Designing a nanobody against an HD domain-containing protein

The target is an HD domain-containing protein from Bacillaceae, possibly one domain of a longer chain. Its site is a helical surface where glutamates mix with basic and hydrophobic side chains.

Target sequence: MKAGYEDDIIAAGILHDCVEDTELTIDQLKNVFGLKIASIVEGCSEPDKSLPWETRKEHSIEFLKGASEDIRAVACADKLHNIKSIIADFNQEGDKVWQRFNRGKVQQEWYYRSIAESLGHISRFPLVDDLKEEINRLFY

Starting nanobody: QVQLVESGGGLVQPGRSLRLSCAASGYPISDYVMAWYRQAPGKQRELVASILTSGSTYYADSVKGRFTISRDNGKNTVYLQMNSLKPEDTAVYYCNVIPDGYWGQGTQVTVSS

Backbone model:
């Protein structure tokens, strides 16, 4: 990452995907990788996927507003990666990209703009500025 | 059937205030994320503010510190208090229910000398 964050932040990003896609638990992460990485992964994870999309996103928006710098950095990098992927797909297929999402363009814009505000609330670090720039590129 | 009706727009001088209202019918607004958007002539709609089911609020950078979103669950109404208005705030303002994407008809705000 251009911001110079540690290998622990990169590892947490990779493991975040693993927890979401498998039955791997936070306690298992603590045992194998230690408290720092497990705490970052837990902070970036959505609590209950059976909840409505809006409820899950509200939880993330509120949590990240007060989260530690390491958690906010990992979450910001994850969102930046996701939005760059959406932009790449939009360049290939236009507005059809929105059909892949549980919600349409309006709801996705609300989410990304809200999460970016939360990530920069305590302190505005360069990765947040990068994220806001890509948000404007996609939605304007 | 869900219906959103915005009101409270008008012509005001720079530096003045307006309060917009969005009356909802068909479901309780307390259960949903509510938002205000605006669209200036020839521009795309932009998110202005939102209020979460918890009551937490979020604002676009361009209005932060000047606008306040709130709601009255008893009246099933969302408000946007707009202070220190600037010509750049001139737009049609819409309220929206984020989960369902329903839009009201909009209310015009014009800030001009």
């Amino acid at each position: 990452m251009k911001a110079g964050y540690e290998d622990d932040i990169i590892a947490a990003g990779i493991l975040h995907d693993c927890v979401e896609d498998t039955e791997l638990t936070i306690d298992q992460l603590k045992n194998v990788f230690g408290l720092k990485i497990a705490s970052i992964v837990e902070g970036c994870s959505e609590p209950d996927k059976s909840l409505p999309w809006e409820t899950r996103k509200e939880h993330s928006i509120e949590f990240l507003k007060g989260a530690s710098e390491d958690i906010r950095a990992v979450a910001c990098a994850d969102k930046l990666h996701n939005i760059k992927s959406i932009i790449a797909d939009f360049n290939q297929e236009g507005d059809k990209v929105w059909q892949r999402f549980n919600r349409g363009k309006v709801q996705q814009e609300w989410y990304y703009r809200s999460i970016a505000e939360s990530l920069g609330h305590i302190s505005r670090f360069p990765l947040v500025d990068d994220l806001k720039e890509e948000i404007n590129r996609l939605f304007y | 059937q869900v219906q959103l009706v915005e009101s409270g727009g008008g012509l005001v001088q720079p530096g003045r205030s307006l309060r917009l209202s969005c009356a909802a019918s068909g479901y309780p607004i307390s259960d949903y994320v509510m938002a205000w958007y605006r669209q200036a002539p020839g521009k795309q709609r932009e998110l202005v503010a939102s209020i979460l089911t918890s009551g937490s609020t979020y604002y676009a950078d361009s209005v932060k510190g000047r606008f306040t979103i709130s709601r009255d669950n008893g009246k099933n109404t969302v408000y946007l208090q707009m202070n220190s208005l600037k010509p750049e705030d001139t737009a049609v303002y819409y309220c929206n229910v984020i989960p369902d994407g329903y839009w009201g008809q909009g209310t015009q705000v014009t800030v001009s000398s």

All structures here are computed rather than measured, so read every effect on binding as a prediction. Numbering is sequential along each chain, not an antibody scheme, and changes always belong to the binder.

At the start, the binder's CDR2 loop meets target Glu58 and Glu62, while its CDR1 and CDR3 loops both touch target Trp110.

1. Q: Binder Thr53 hydrogen-bonds to target Glu58, Tyr58 grazes target Ser114, and Ile98 rests against target Gln107 and Trp110. What happens to binding with T53V, Y58F and I98L?
A: It likely goes down, and the starting design stays. No reliable pose emerges. Valine lacks threonine's hydrogen-bonding hydroxyl, which may contribute.

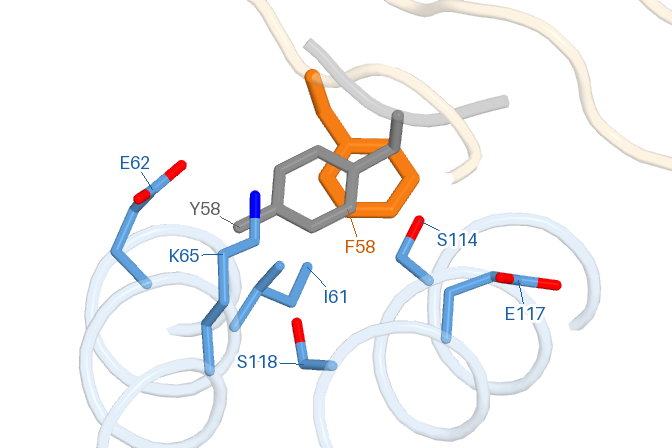
Y58F is shown near target Ile61, Lys65 and Ser114, with the old side chain gray, the new one orange and target residues blue. In every panel, a dashed line is a polar contact in that particular model; some don't hold up in repeat predictions, and the text doesn't count them.

2. Q: Binder Ser54 hydrogen-bonds to target Glu62, which Ser56 only brushes. Does the S54K, S56N mutant bind less well than the starting design?
A: Yes, it is predicted to bind less well. Its placement is uncertain, so contacts cannot explain why.

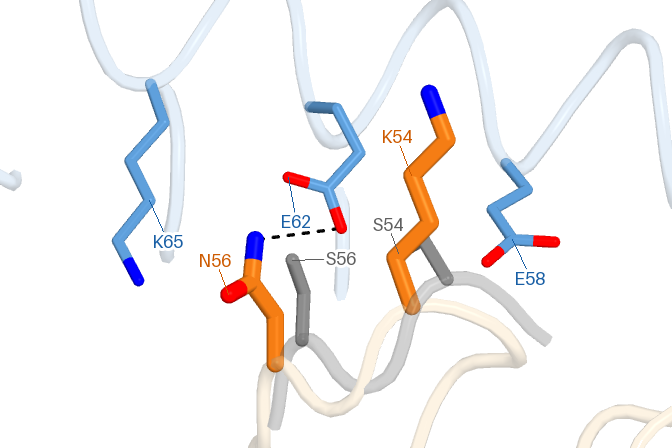
S54K and S56N appear beside target Glu58, Glu62 and Lys65.

3. Q: Binder Ser54 bonds to target Glu62, Tyr58 grazes target Ser114, and Pro99 lies against target Glu54. Imagine a mutant with S54K, Y58F and P99Q: how would its affinity compare?
A: Predicted affinity is much higher, making this the best design so far. Phe58 settles against target Ile61 and Lys65, Gln99 keeps the Glu54 contact, and Lys54 hardly reaches the target. Losing the hydroxyl may let the ring fit better, but Y58F and S54K each also appear in a losing mutant, so the combination may matter.

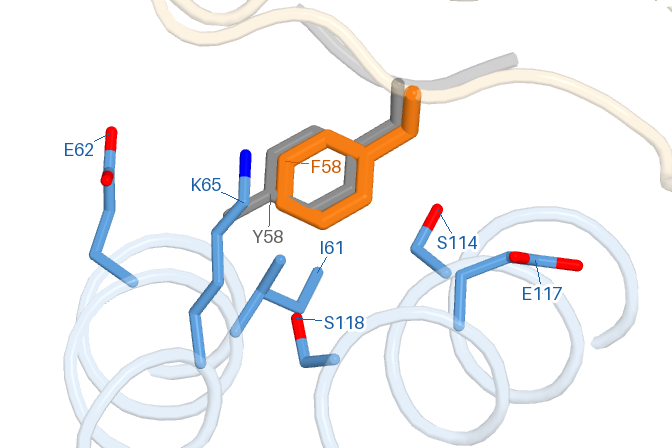
Y58F is shown among target Ile61, Lys65, Ser114 and Glu117.

4. Q: Binder Val33 in CDR1 and Leu52 in CDR2 touch target Glu58 and Trp110, while Thr53 and Ser56 hydrogen-bond to target Glu58 and Glu62, respectively. Do V33M, L52D, T53R and S56N make a weaker binder?
A: No, a stronger one is predicted, and all four carry forward. Arg53 forms a salt bridge with target Glu58 and a hydrogen bond with Thr55. Asn56 bonds to target Glu62 and Lys65 and touches Ile61, while Met33 also reaches target Glu54. These gains plausibly outweigh placing Asp52 near the like-charged Glu58.

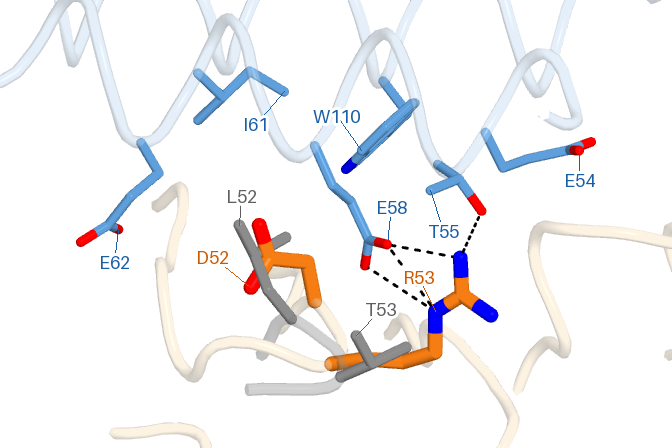
L52D and T53R appear near target Thr55, Glu58 and Trp110.

5. Q: Binder Met33 and Gln99 touch target Glu54, Asp52 adjoins target Glu58, and Asn56 bonds to target Glu62 and Lys65. What happens to binding with M33D, D52R, N56Y and Q99Y?
A: It likely falls sharply, and no dependable pose is found. Asp33 would bring negative charge toward the target's glutamates, and Tyr56 may not reproduce the amide's bonds.

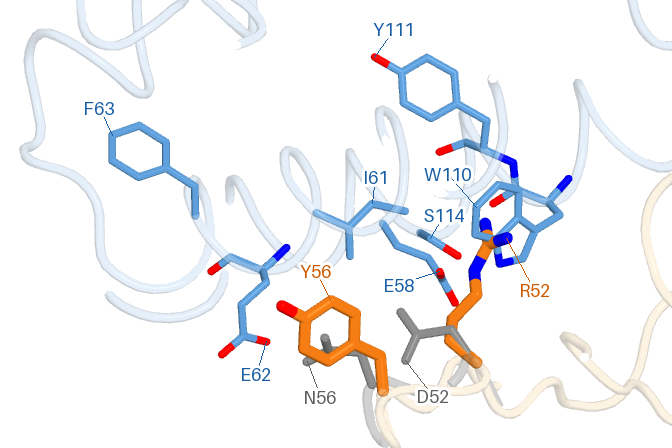
N56Y and D52R are overlaid on the earlier pose near target Glu58, Ile61 and Glu62.

6. Q: Binder Asn56 bonds to target Glu62 and Lys65, and Phe58 now lies against target Arg113 and Glu117. Does the N56L, F58R mutant bind less well than the best design so far?
A: Yes, far less well in the prediction, with no settled pose. Leucine's side chain cannot hydrogen-bond, and Arg58 may repel target Arg113.

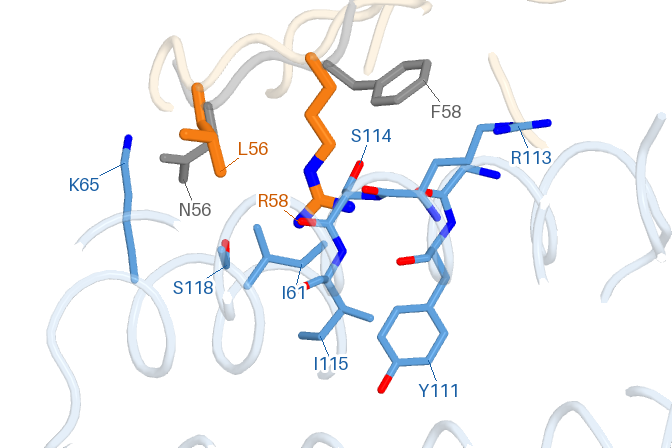
F58R and N56L are overlaid on the earlier pose near target Ile61, Lys65 and Arg113.

7. Q: Binder Asp52 sits beside target Glu58, the salt-bridge partner of binder Arg53. How would affinity compare with only D52N and R53V added?
A: Expected affinity is much lower, and the pose is unresolved. Removing the like charge apparently cannot make up for losing arginine's bonds, though neither change is tested alone.

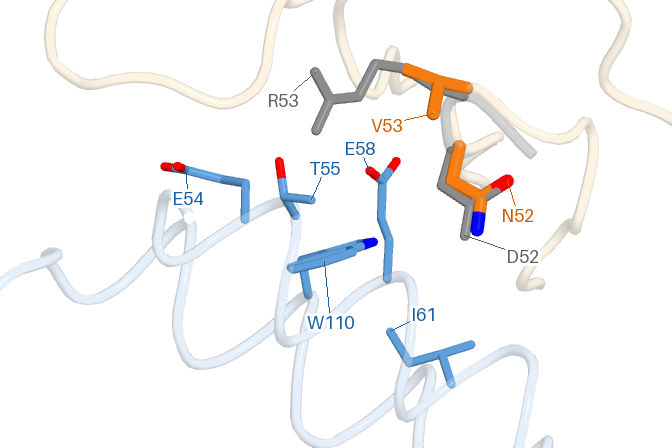
R53V and D52N are overlaid on the earlier pose near target Thr55 and Glu58.

8. Q: Binder Met33, Asp52 and Arg53 all contact target Glu58, while Asp100 skims target Gln107. Do M33L, D52L, R53T and D100L weaken binding?
A: Yes, predicted binding is far weaker. The complex cannot be modelled reliably, but losing the Arg53 salt bridge is a plausible cost.

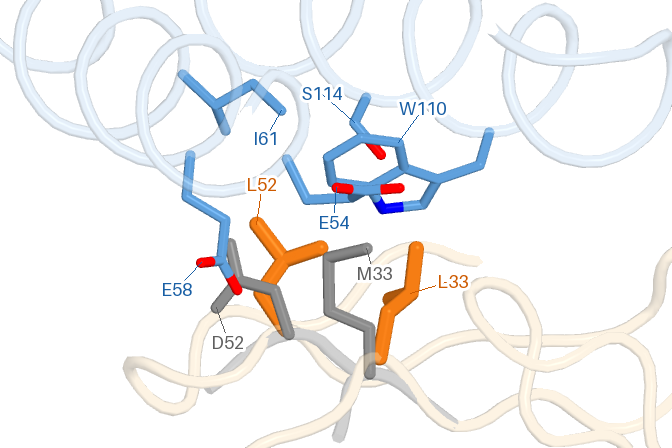
M33L and D52L are overlaid on the earlier pose near target Glu54, Glu58 and Trp110.

9. Q: Binder Ser50 only brushes target Trp110 and Ser114, and Gly101 grazes target Gln107. What happens to binding with S50A and G101R?
A: It likely drops steeply, leaving no clear pose. Such light contacts do not explain the loss, though CDR3 may need glycine's flexibility or small size.

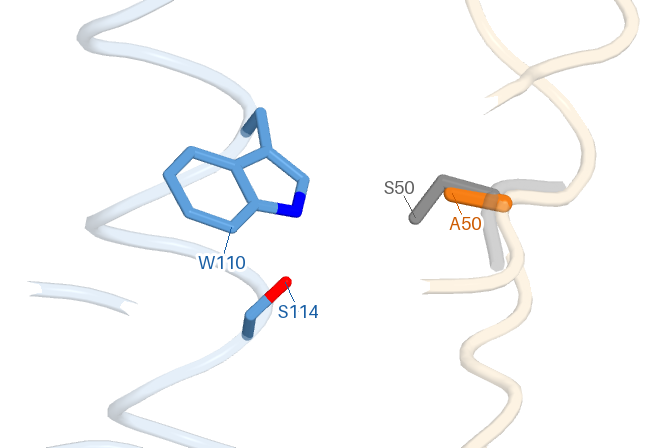
S50A is overlaid on the earlier pose near target Trp110 and Ser114.

10. Q: Binder Asp52 touches target Glu58, Asn56 bonds to target Glu62 and Lys65, and Phe58 meets target Arg113 and Glu117. Does the D52Y, N56L, F58D mutant bind less well?
A: Yes, computed binding is much poorer and the placement uncertain. The amide's bonds would be lost, and Asp58 may be repelled by target Glu117.

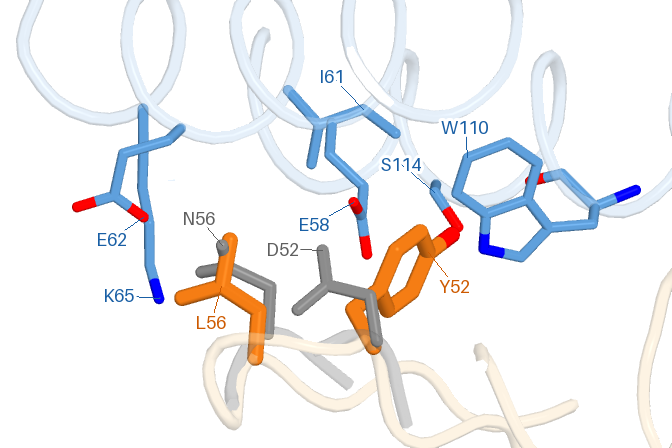
N56L and D52Y are overlaid on the earlier pose near target Glu58, Glu62 and Lys65.

11. Q: Binder Lys54 now rests against target Glu58 and Glu62, and Asn56 bonds to target Glu62 and Lys65. Imagine restoring both serines with K54S and N56S: how would affinity compare?
A: It is predicted to be much lower, without a trustworthy pose. Serines may be too short to keep all these contacts. The opposite changes hurt in mutant 2, so this pair's value seems to depend on its neighbours.

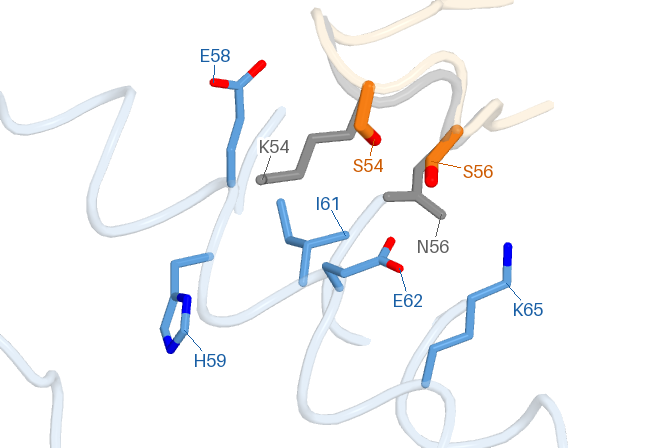
N56S and K54S are overlaid on the earlier pose near target Glu58, Glu62 and Lys65.

12. Q: Binder Asp52 contacts target Glu58, while Ser50, Asn96 and Gly101 skim target Trp110, Val106 and Gln107, respectively. Do S50L, D52E, N96D and G101Y make a weaker binder?
A: Yes, a far weaker one is expected. No convincing pose emerges, though larger side chains may crowd the interface.

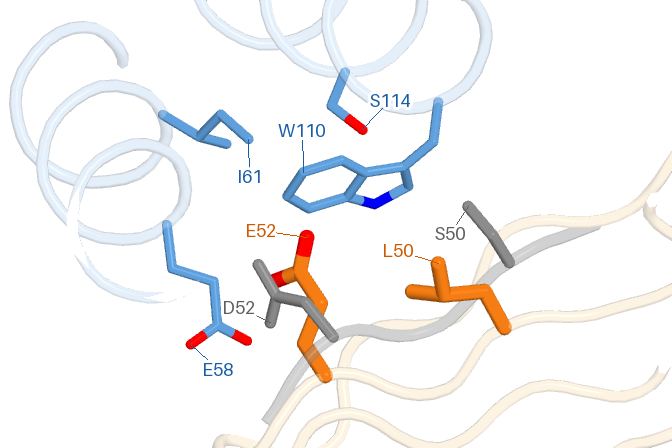
D52E and S50L appear near target Glu58, Trp110 and Ser114.

13. Q: Binder Met33 lies against target Glu54, Glu58 and Trp110, and Ser50 barely reaches that tryptophan. What happens to binding with M33I and S50T?
A: It likely goes up, and this becomes the best design so far. Ile33 keeps the same partners, and Thr50 now presses against target Trp110. Both side chains branch near the backbone, which may give a snugger fit around the ring.

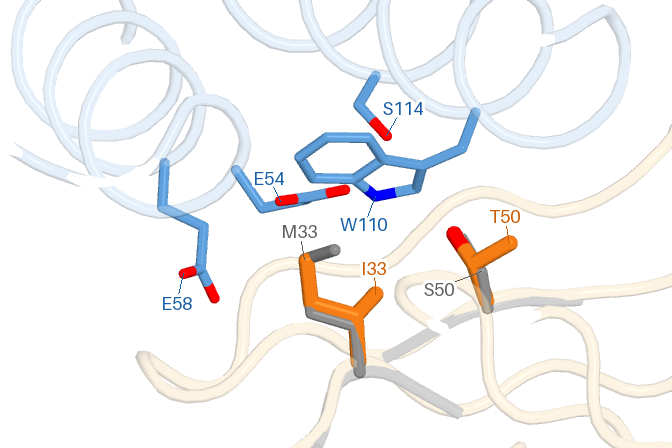
M33I and S50T are shown beside target Glu54, Glu58 and Trp110.

14. Q: Binder Arg53 and Lys54 contact target Glu58, Phe58 meets target Arg113 and Glu117, and Gln99 touches target Glu54. Does the R53T, K54S, F58Y, Q99E mutant bind less well than the best design so far?
A: Yes, much less well by prediction. Thr53 hydrogen-bonds to target Glu58 but offers no salt bridge, Ser54 scarcely touches it, and Glu99 leaves target Glu54. Tyr58 keeps the ring's partners. Removing positive charge and adding negative charge probably suits this acidic patch poorly.

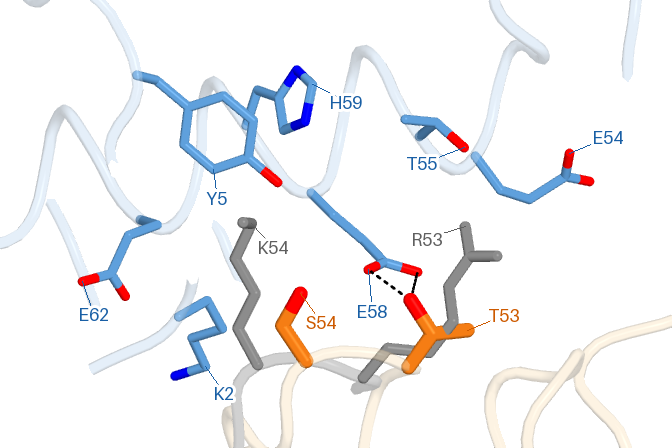
R53T and K54S appear near target Thr55, Glu58 and Glu62.

15. Q: Binder Ile33 touches target Glu54, Glu58 and Trp110, and Asp52 adjoins Glu58. How would the affinity of a mutant differing only by I33L and D52L compare?
A: Modelled affinity is much lower. Leu33 keeps the same partners and Leu52 touches target Glu58 and Glu62, but binder Lys54 loses both of those glutamates. Leu52 may displace the lysine, outweighing any relief from charge repulsion.

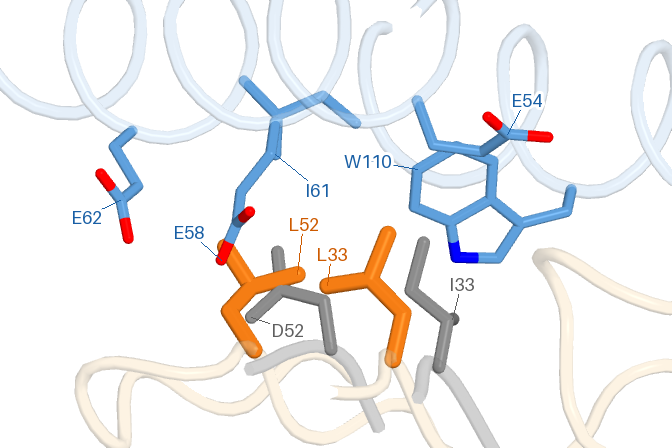
I33L and D52L are shown beside target Glu58, Glu62 and Trp110.

16. Q: Binder Ile33 and Thr50 touch target Trp110, Phe58 meets target Arg113 and Glu117, and Gln99 contacts target Glu54. Do I33K, T50N, F58D and Q99N weaken binding?
A: Yes, predicted binding weakens greatly, and the pose is indeterminate. Charged and polar replacements probably sacrifice hydrophobic packing.

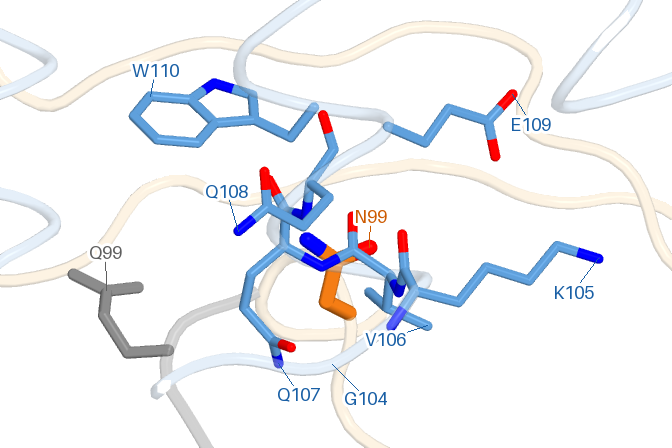
Q99N is overlaid on the earlier pose near target Val106, Gln107 and Trp110.

17. Q: Binder Thr50 rests against target Trp110, while Asp52 and Lys54 both touch target Glu58. What happens to binding with T50S, D52L and K54S?
A: It likely goes down a long way. Leu52 contacts target Glu58 and Glu62, and Ser54 hydrogen-bonds to the latter. However, Ser50 only grazes target Trp110 and binder Asn56 loses target Ile61, suggesting a poorer fit despite some new contacts.

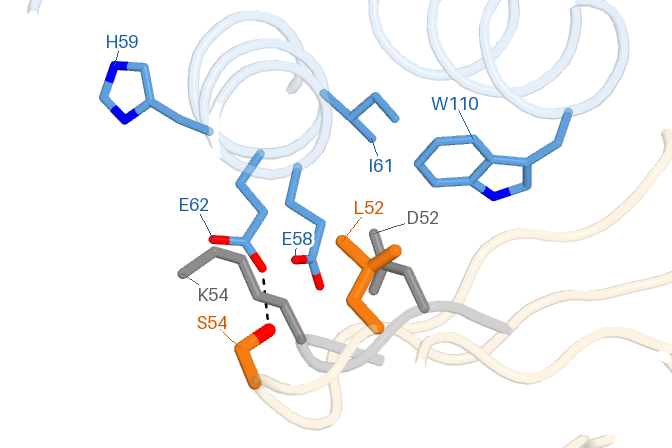
D52L and K54S appear near target Glu58, Ile61 and Glu62.

18. Q: Binder Lys54 and Asn56 contact target Glu62, Ile98 touches target Trp110 and makes a backbone hydrogen bond with Gln107, and Asp100 has no steady partner. Does the K54S, N56S, I98P, D100L mutant bind less well?
A: Yes, it is expected to bind far less well, with no reliable pose. It repeats the serine pair of mutant 11, and proline, lacking a backbone NH, may disrupt the bond to target Gln107.

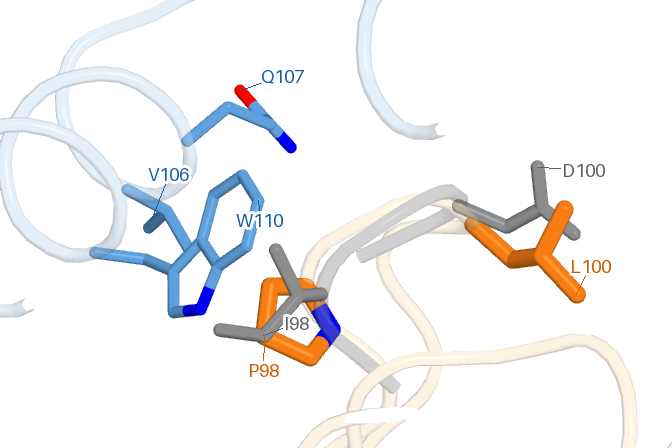
I98P and D100L are overlaid on the earlier pose near target Val106, Gln107 and Trp110.

The best design overall is mutant 13, predicted to bind far better than the start, with a confidently modelled interface. It carries V33I, S50T, L52D, T53R, S54K, S56N, Y58F and P99Q.

Final sequence: QVQLVESGGGLVQPGRSLRLSCAASGYPISDYIMAWYRQAPGKQRELVATIDRKGNTFYADSVKGRFTISRDNGKNTVYLQMNSLKPEDTAVYYCNVIQDGYWGQGTQVTVSS

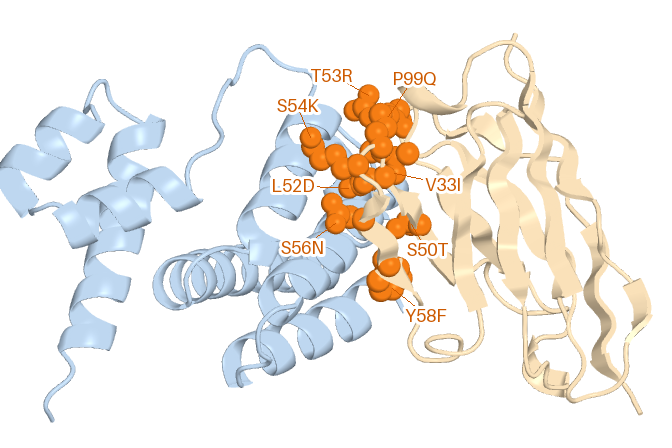
The final complex shows the target in pale blue and the binder in pale orange, with side chains that differ from the start as orange spheres.

The predictions favor a binder that meets this target's glutamates with positive and polar CDR2 side chains: Arg53 for target Glu58 and Thr55, Lys54 along target Glu58 and Glu62, and Asn56 between target Glu62 and Lys65. Around target Trp110, they favor the branched binder residues Ile33, Thr50 and Ile98. Binder Phe58 supplies a ring against target Arg113 and Glu117, Gln99 a neutral contact with target Glu54, and framework Lys64 a salt bridge to target Glu117. Binder Asp52 seems worth keeping despite its charge, since every mutant replacing it fares worse.

The predictions disfavor acidic residues at binder positions 33, 58 and 99, hydrophobic ones at 53 and 56, and bulky ones at 50 and 101. Every mutant combines changes, so these preferences describe residues working together, and none is established alone.